User: The target is the DNA/RNA-binding protein Alba: MTEEKQEKEAAPKEEEKPQPKTPSPSENIVLIGKKPVMNYVVACLTFFNSGAKKVIVKARGRAISRAVDTVELLRRAFVKDVQLQNITIGTEEVTRAEGQKANVSSIEIALVKP

The starting nanobody, numbered sequentially, is: QVQLQESGGGLVQAGGSLRLSCAASGSSVSSNVMTWYRQAPGKQREWVATMLSDGKTYYASSVEGRFTLSRDNAKNTVYLQMNSLKPEDTAVYYCNLNEDGRFYWGQGTQVTVSS

Predicted starting complex, target first:
């Protein structure tokens, strides 16, 4: 898009749709799931590399530890000047396949590049 | 001024090997985070592998066990050894240098894996 590049700066790259149209800063969300921590660090870096100033890392339940691991690896090794603007914790009610309701803990970590 | 030059791409049959190089100038590969990305036609850019400044490496699951990062600090160059190549590895491969959140990109090198 290029970005970048370039250009060009295909570069790098491109898809599906049309590339997503220019994302707004408020939509720079990384949802933490079960993938390795590095995958989520890369997702954050992709936003920052595209010029985003703010990225939101969100997680629920057991993914919360991985969210903290993601943010800390990003800070220590990749973007040392990133700031934790805000950390919000909460509870979300979810409905399981059987129709039963359960409460799960949640976290939202706002990362800002100065 | 930081500049990155990729090389080593080409056409190879499935099961074959290639070694990509990324030579850096204006900044040190040993002091920064070096990452390879790839982009196939019509797809989004995909992370491939990362080497931290202390030498720790991380790989995308699609390439782990087949691709290996290394570096030569005297030549200020990182390498991506790609073994057991598959047609789905076909892409333009980009080198990225991350200097504490400042990103520098090469122009890319084409890798084509024929079946």
């Amino acid at each position: 898009m290029t970005e970048e590049k370039q250009e060009k700066e295909a570069a790098p790259k491109e898809e599906e749709k049309p590339q997503p149209k220019t994302p707004s800063p408020s939509e720079n969300i990384v949802l933490i799931g079960k993938k390795p921590v590095m995958n989520y660090v890369v997702a954050c870096l992709t936003f920052f590399n595209s010029g985003a100033k703010k990225v939101i890392v969100k997680a629920r339940g057991r993914a919360i530890s991985r969210a903290v691991d993601t943010v800390e690896l990003l800070r220590r090794a990749f973007v040392k000047d990133v700031q934790l603007q805000n950390i919000t914790i909460g509870t979300e009610e979810v409905t399981r396949a059987e129709g039963q309701k359960a409460n799960v803990s949640s976290i939202e970590i706002a990362l800002v590049k100065p | 001024q930081v500049q990155l030059q990729e090389s080593g791409g080409g056409l190879v049959q499935a099961g074959g090997s290639l070694r990509l190089s990324c030579a850096a100038s204006g900044s040190s590969v040993s002091s920064n985070v070096m990452t390879w990305y790839r982009q196939a036609p019509g797809k989004q850019r995909e992370w491939v592998a990362t080497m931290l400044s202390d030498g720790k490496t991380y790989y995308a699951s699609s390439v782990e066990g087949r691709f290996t990062l290394s570096r030569d600090n005297a030549k200020n160059t990182v390498y991506l050894q790609m073994n057991s190549l598959k047609p789905e590895d076909t892409a333009v491969y980009y080198c990225n240098l991350n200097e504490d959140g400042r990103f520098y990109w090469g122009q890319g090198t084409q890798v084509t894996v024929s079946s």

Reply: All structures and shifts in binding here are predictions, not measurements.

User: Binder Thr50 and Tyr58, in CDR2, touch target Met38, and Thr50 also meets target Phe78. Is threonine 50 to leucine with tyrosine 58 to leucine a help, a hindrance, or neither?

Reply: A large predicted hindrance. No reliable placement emerges, so contacts cannot explain it, and neither change can be blamed alone.

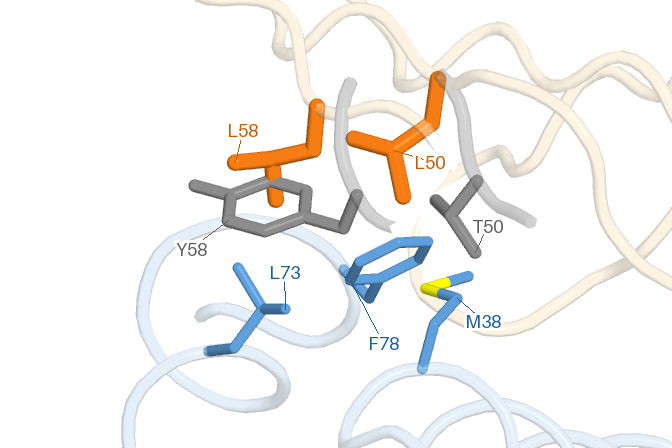
Threonine 50 and tyrosine 58 (gray) to leucines (orange), with target Met38, Leu73 and Phe78 (blue). These views use one predicted model apiece and draw its polar contacts as dashes; some don't hold up in repeat predictions, and the text doesn't count them.

User: In CDR3, Phe103 rests against target Leu45, Phe48 and Asn49. Does phenylalanine 103 to tryptophan diminish binding?

Reply: No, predicted binding is enhanced, and this becomes the template for further changes. Trp103 covers target Leu45, Thr46 and Asn49, with a backbone hydrogen bond to Asn49. The binder shifts: its Asn98 settles against target Phe78, while its Gly101 and Trp105 lose bonds to target Lys113 and Asn49, respectively. The larger ring probably fits this helical surface better.

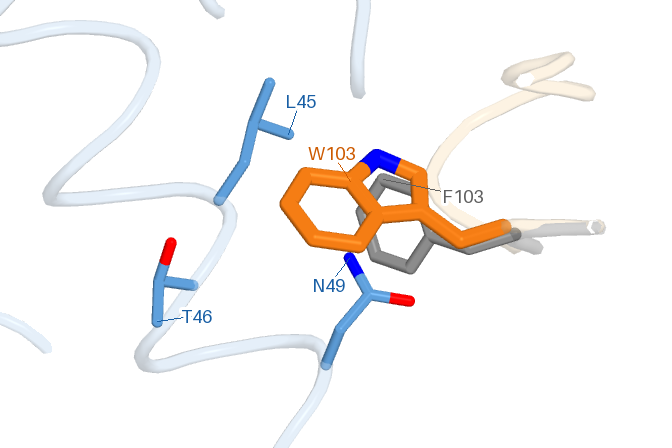
Phenylalanine 103 to tryptophan, with target Leu45, Thr46 and Asn49.

User: CDR1's Val33 touches target Phe78; CDR3's Asp100 hydrogen-bonds to the target's Lys80 backbone, near Asp81. Say we change valine 33 to proline and aspartate 100 to asparagine. Gain, loss, or no real change?

Reply: A predicted gain, and both enter the template. The pose shifts, but both contacts persist. Removing repulsion from target Asp81 may help, though proline's contribution cannot be separated.

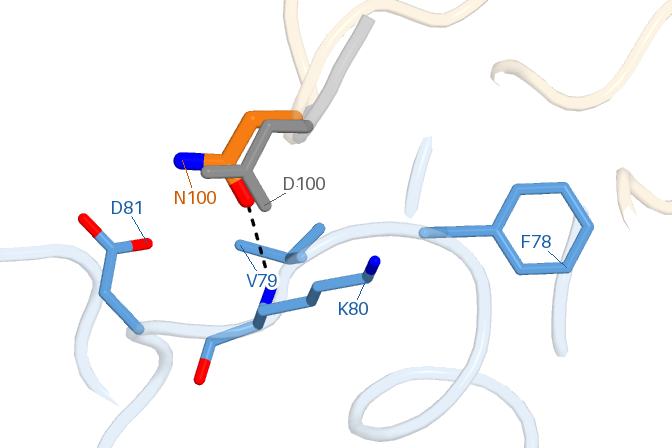
Aspartate 100 to asparagine, with target Lys80 and Asp81.

User: Binder Thr50 sits against target Met38 and Phe78. What is the expected affinity change for threonine 50 to arginine?

Reply: A large decrease, with no dependable pose. A long, charged side chain probably suits this hydrophobic patch poorly.

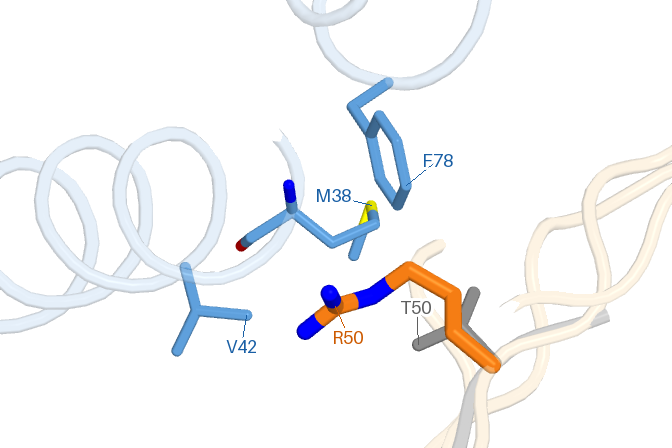
Threonine 50 to arginine, with target Met38, Val42 and Phe78.

User: CDR3's Asn98 touches target Phe78 and hydrogen-bonds to its backbone. Is asparagine 98 to aspartate neutral for binding?

Reply: No, it's predicted to be highly detrimental, leaving the pose uncertain. Aspartate adds charge and lacks the amide hydrogens that probably supply that bond.

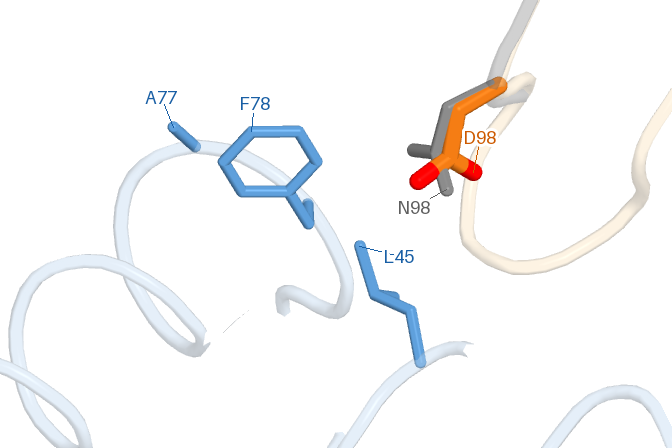
Asparagine 98 to aspartate, with target Leu45, Ala77 and Phe78.

User: Is threonine 50 to aspartate, at the contact with target Met38 and Phe78, worse at binding than the template?

Reply: Yes, far worse in the prediction. Asp50 reaches both residues in a shifted pose, but burying a charge against them is probably costly.

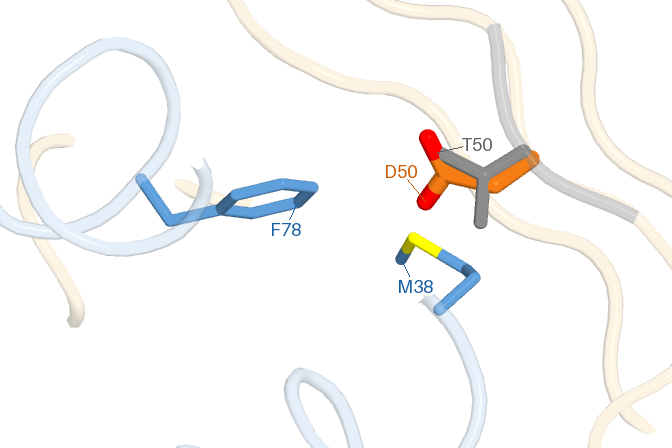
Threonine 50 to aspartate, with target Met38 and Phe78.

User: The backbone of CDR3's Gly101 hydrogen-bonds to target Asn49 and the target's Phe78 backbone. Your verdict on glycine 101 to arginine: help, hindrance, or neither?

Reply: A major predicted hindrance. Arg101 forms a salt bridge with target Asp81 and touches target Pro114, but both glycine bonds vanish, as does binder Trp103's bond to target Asn49. A side chain here seems to displace the loop.

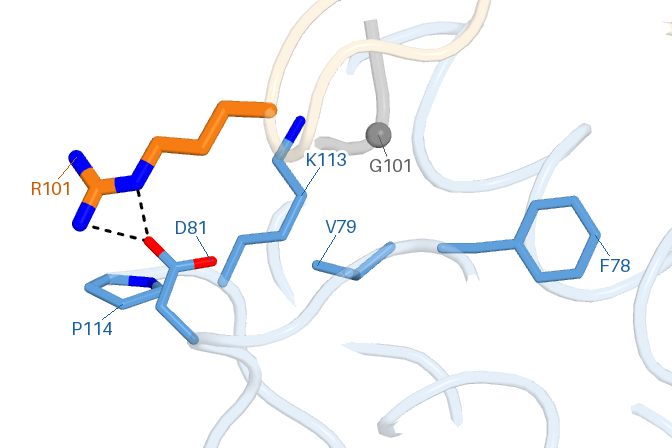
Glycine 101 to arginine, with target Phe78, Asp81 and Pro114.

User: Binder Trp103 lies across target Leu45, Thr46 and Asn49. Is binding diminished by tryptophan 103 to methionine?

Reply: Yes, modelled binding is diminished. The pose shifts, and Met103 still touches target Leu45 and Asn49 but loses Thr46 and the backbone hydrogen bond. A slim chain probably cannot replace the broad ring.

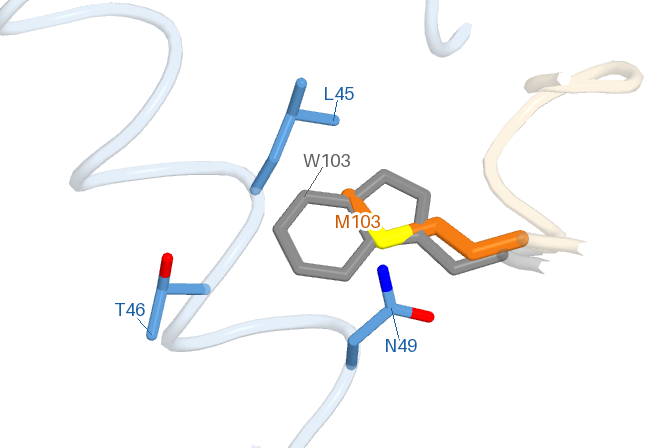
Tryptophan 103 to methionine, with target Leu45, Thr46 and Asn49.

User: Say we change asparagine 98 to tyrosine, where the binder holds target Phe78's backbone. Gain, loss, or no real change?

Reply: A large predicted loss. Tyr98 instead touches target Val79 and Lys113 and bonds to target Asp81, while binder Asn100 and Gly101 lose their hydrogen bonds. Its bulk likely pushes CDR3 out of register.

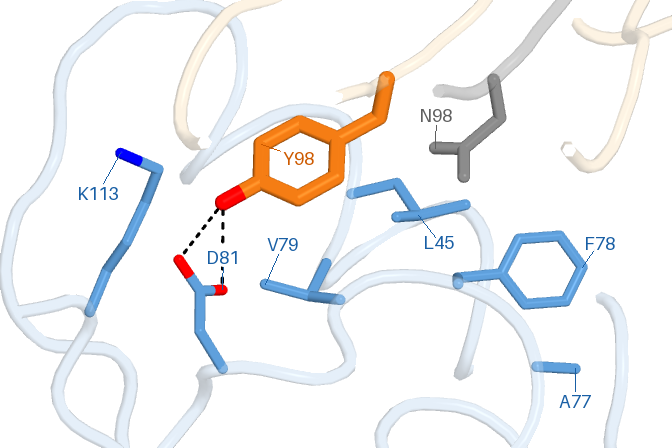
Asparagine 98 to tyrosine, with target Phe78, Val79, Asp81 and Lys113.

User: What affinity change is expected for threonine 50 to valine, beside target Met38 and Phe78?

Reply: An expected increase, making this the template. Val50 keeps only target Met38, but the pose shifts, adding hydrogen bonds from framework Trp47 to target Asn39 and from binder Asn100's backbone to target Lys113. Swapping hydroxyl for methyl probably suits the greasy patch without adding bulk.

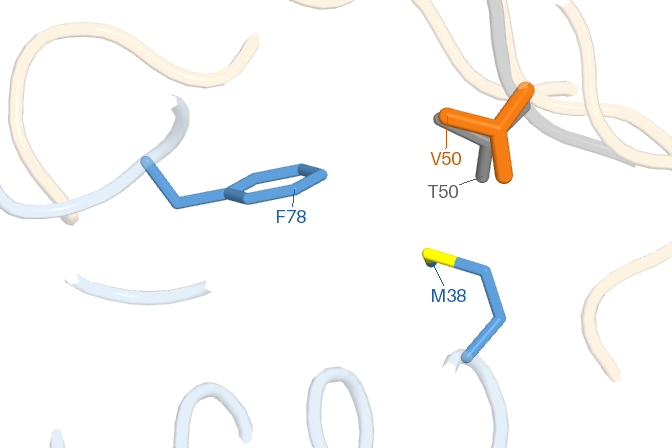
Threonine 50 to valine, with target Met38 and Phe78.

User: Binder Val50 touches just target Met38. Is valine 50 to leucine neutral?

Reply: No, it's computed to be detrimental. Leu50 reaches target Phe78 too, but binder Tyr58 loses target Met38, suggesting that leucine crowds its neighbor.

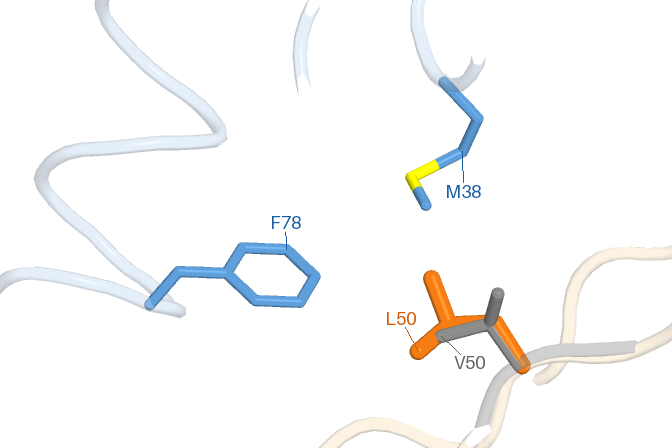
Valine 50 to leucine, with target Met38 and Phe78.

User: Binder Asn100 hydrogen-bonds to the target's Asp81, Lys113 and Lys80 backbone. Is the asparagine 100 to phenylalanine variant worse than the template?

Reply: Yes, predicted binding is worse. Phe100 only grazes target Phe78, Val79 and Lys113. Binder Val50 gains contact with target Phe78, apparently too little to offset the lost hydrogen bonds.

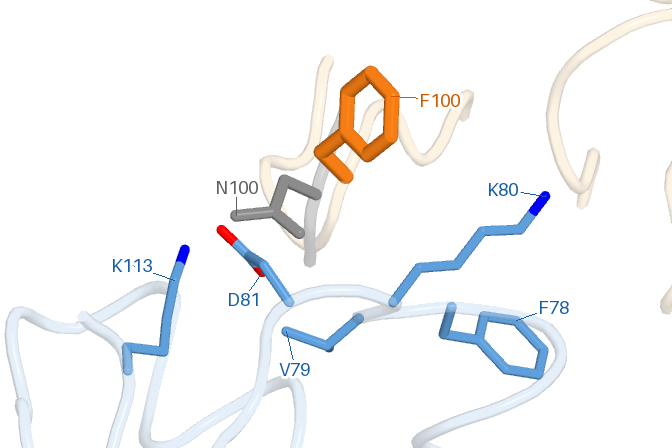
Asparagine 100 to phenylalanine, with target Lys80, Asp81 and Lys113.

User: CDR3's Arg102 just brushes target Asn49. Is arginine 102 to tyrosine a help, a hindrance, or neither?

Reply: Neither, really, by prediction, so the template stays. Tyr102 makes the same glancing contact, probably contributing little.

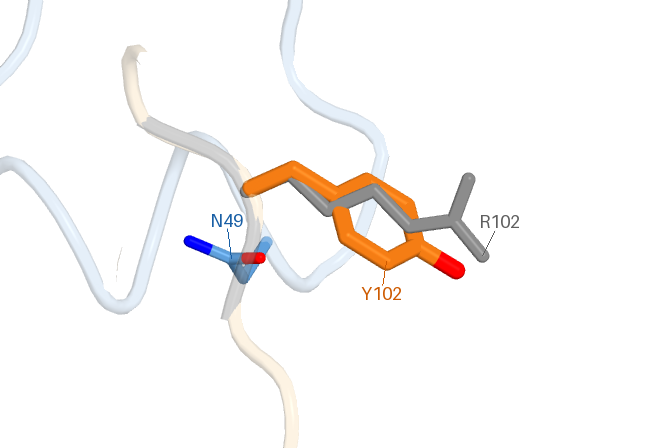
Arginine 102 to tyrosine, with target Asn49.

User: Binder Asn98 bonds to target Phe78, and binder Asn100 to target Lys80, Asp81 and Lys113. Does asparagine 98 to tyrosine with asparagine 100 to threonine diminish binding?

Reply: Yes, predicted binding falls sharply. In a different pose, Tyr98 meets target Val79, Asp81 and Lys113, while Thr100 finds no lasting partner. Tyrosine alone is already very damaging, so threonine's share is unclear.

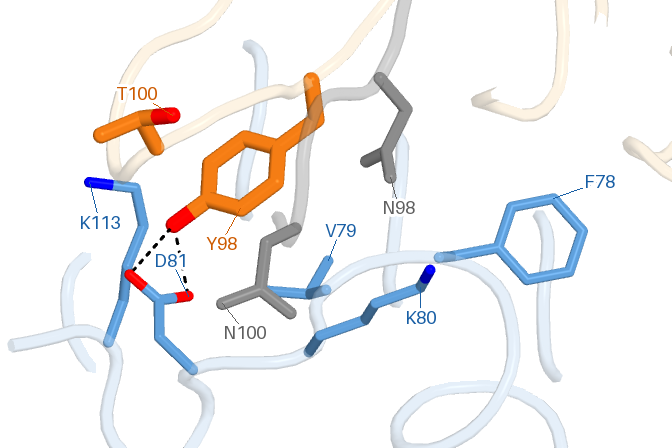
Asparagine 98 to tyrosine and asparagine 100 to threonine, with target Phe78 through Asp81 and Lys113.

User: Say we change arginine 102 to threonine, at the fringe of target Asn49. Gain, loss, or no real change?

Reply: No real change is predicted, and arginine stays. Thr102 also skims target Asn49, suggesting the charge is dispensable.

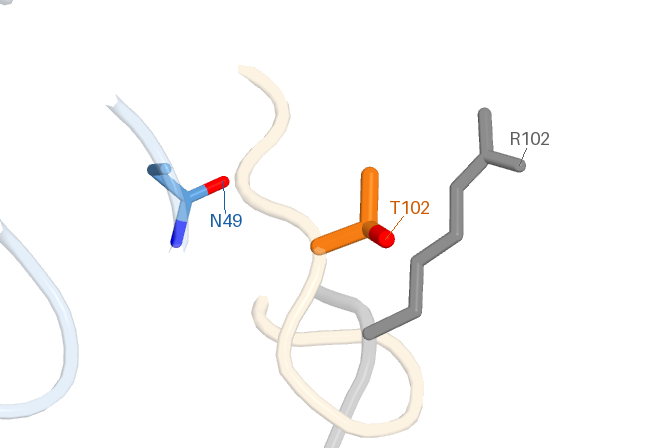
Arginine 102 to threonine, with target Asn49.

User: At that same light contact, what is the expected affinity change for arginine 102 to serine?

Reply: None to speak of, so the template stands. Ser102 hardly reaches target Asn49 either; size seems unimportant here.

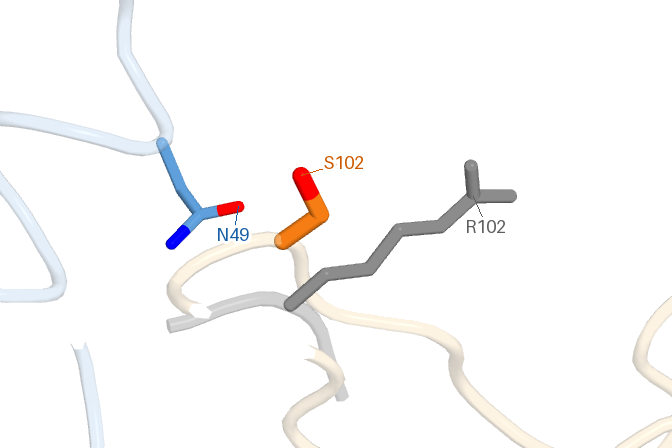
Arginine 102 to serine, with target Asn49.

User: Binder Gly101 bonds through its backbone to target Asn49 and Phe78. Is glycine 101 to leucine neutral?

Reply: No, it's predicted to be severely detrimental. Leu101 trades those bonds for contact with target Phe48, Val79 and Lys113. As the pose shifts, binder Trp47 and Asn100 each lose a hydrogen bond, and binder Trp103 leaves target Thr46. Like arginine, leucine probably blocks the backbone's close approach.

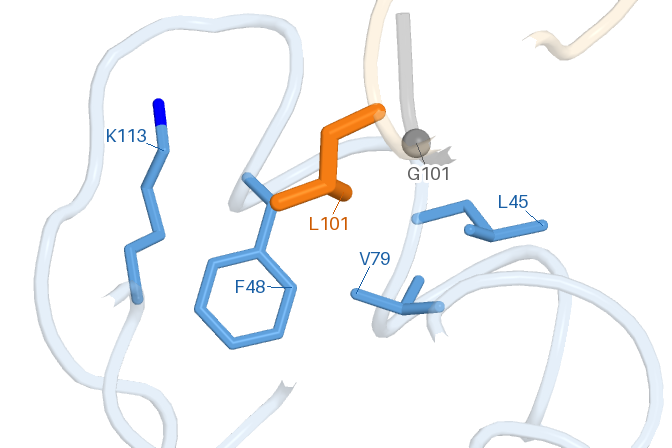
Glycine 101 to leucine, with target Phe48, Val79 and Lys113.

User: Binder Asn98 holds target Phe78, while binder Arg102 grazes target Asn49. Is asparagine 98 to phenylalanine with arginine 102 to tyrosine worse than the template?

Reply: Yes, computed binding is far worse, with no trustworthy pose. Since Tyr102 alone is neutral, replacing the amide at 98 with a ring is the likely cause.

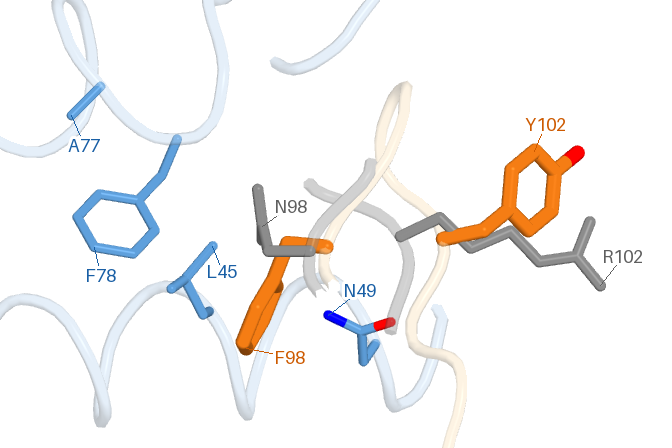
Asparagine 98 to phenylalanine and arginine 102 to tyrosine, with target Asn49 and Phe78.

User: Which design comes out best?

Reply: The one combining valine 33 to proline, threonine 50 to valine, aspartate 100 to asparagine and phenylalanine 103 to tryptophan. It has a confidently modelled interface and is predicted to bind far better than the start: QVQLQESGGGLVQAGGSLRLSCAASGSSVSSNPMTWYRQAPGKQREWVAVMLSDGKTYYASSVEGRFTLSRDNAKNTVYLQMNSLKPEDTAVYYCNLNENGRWYWGQGTQVTVSS

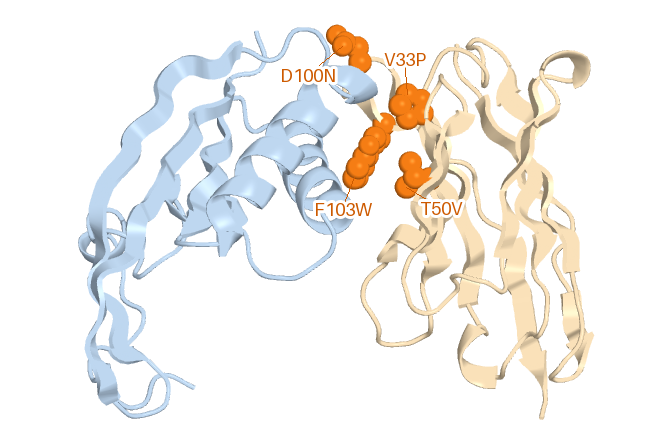
The final complex, with the target pale blue, the binder pale orange and changed side chains as orange spheres.

User: What does this target want from a binder?

Reply: The predictions favor nonpolar cover for its helices: binder Pro33 and Leu52 on target Phe78, binder Trp47, Val50 and Tyr58 on target Met38, and binder Tyr37 on target Val42. Position 50 does best with compact, nonpolar valine, and 103 with broad tryptophan across target Leu45, Thr46 and Asn49.

They also favor a closely hydrogen-bonded CDR3, with Asn98 and Gly101 holding target Phe78's backbone and Asn100 engaging target Lys80, Asp81 and Lys113. Binder position 102 tolerates varied side chains. The predictions argue against charge or extra bulk at 50, acidic or aromatic residues at 98, a hydrophobic ring at 100, and large side chains at 101.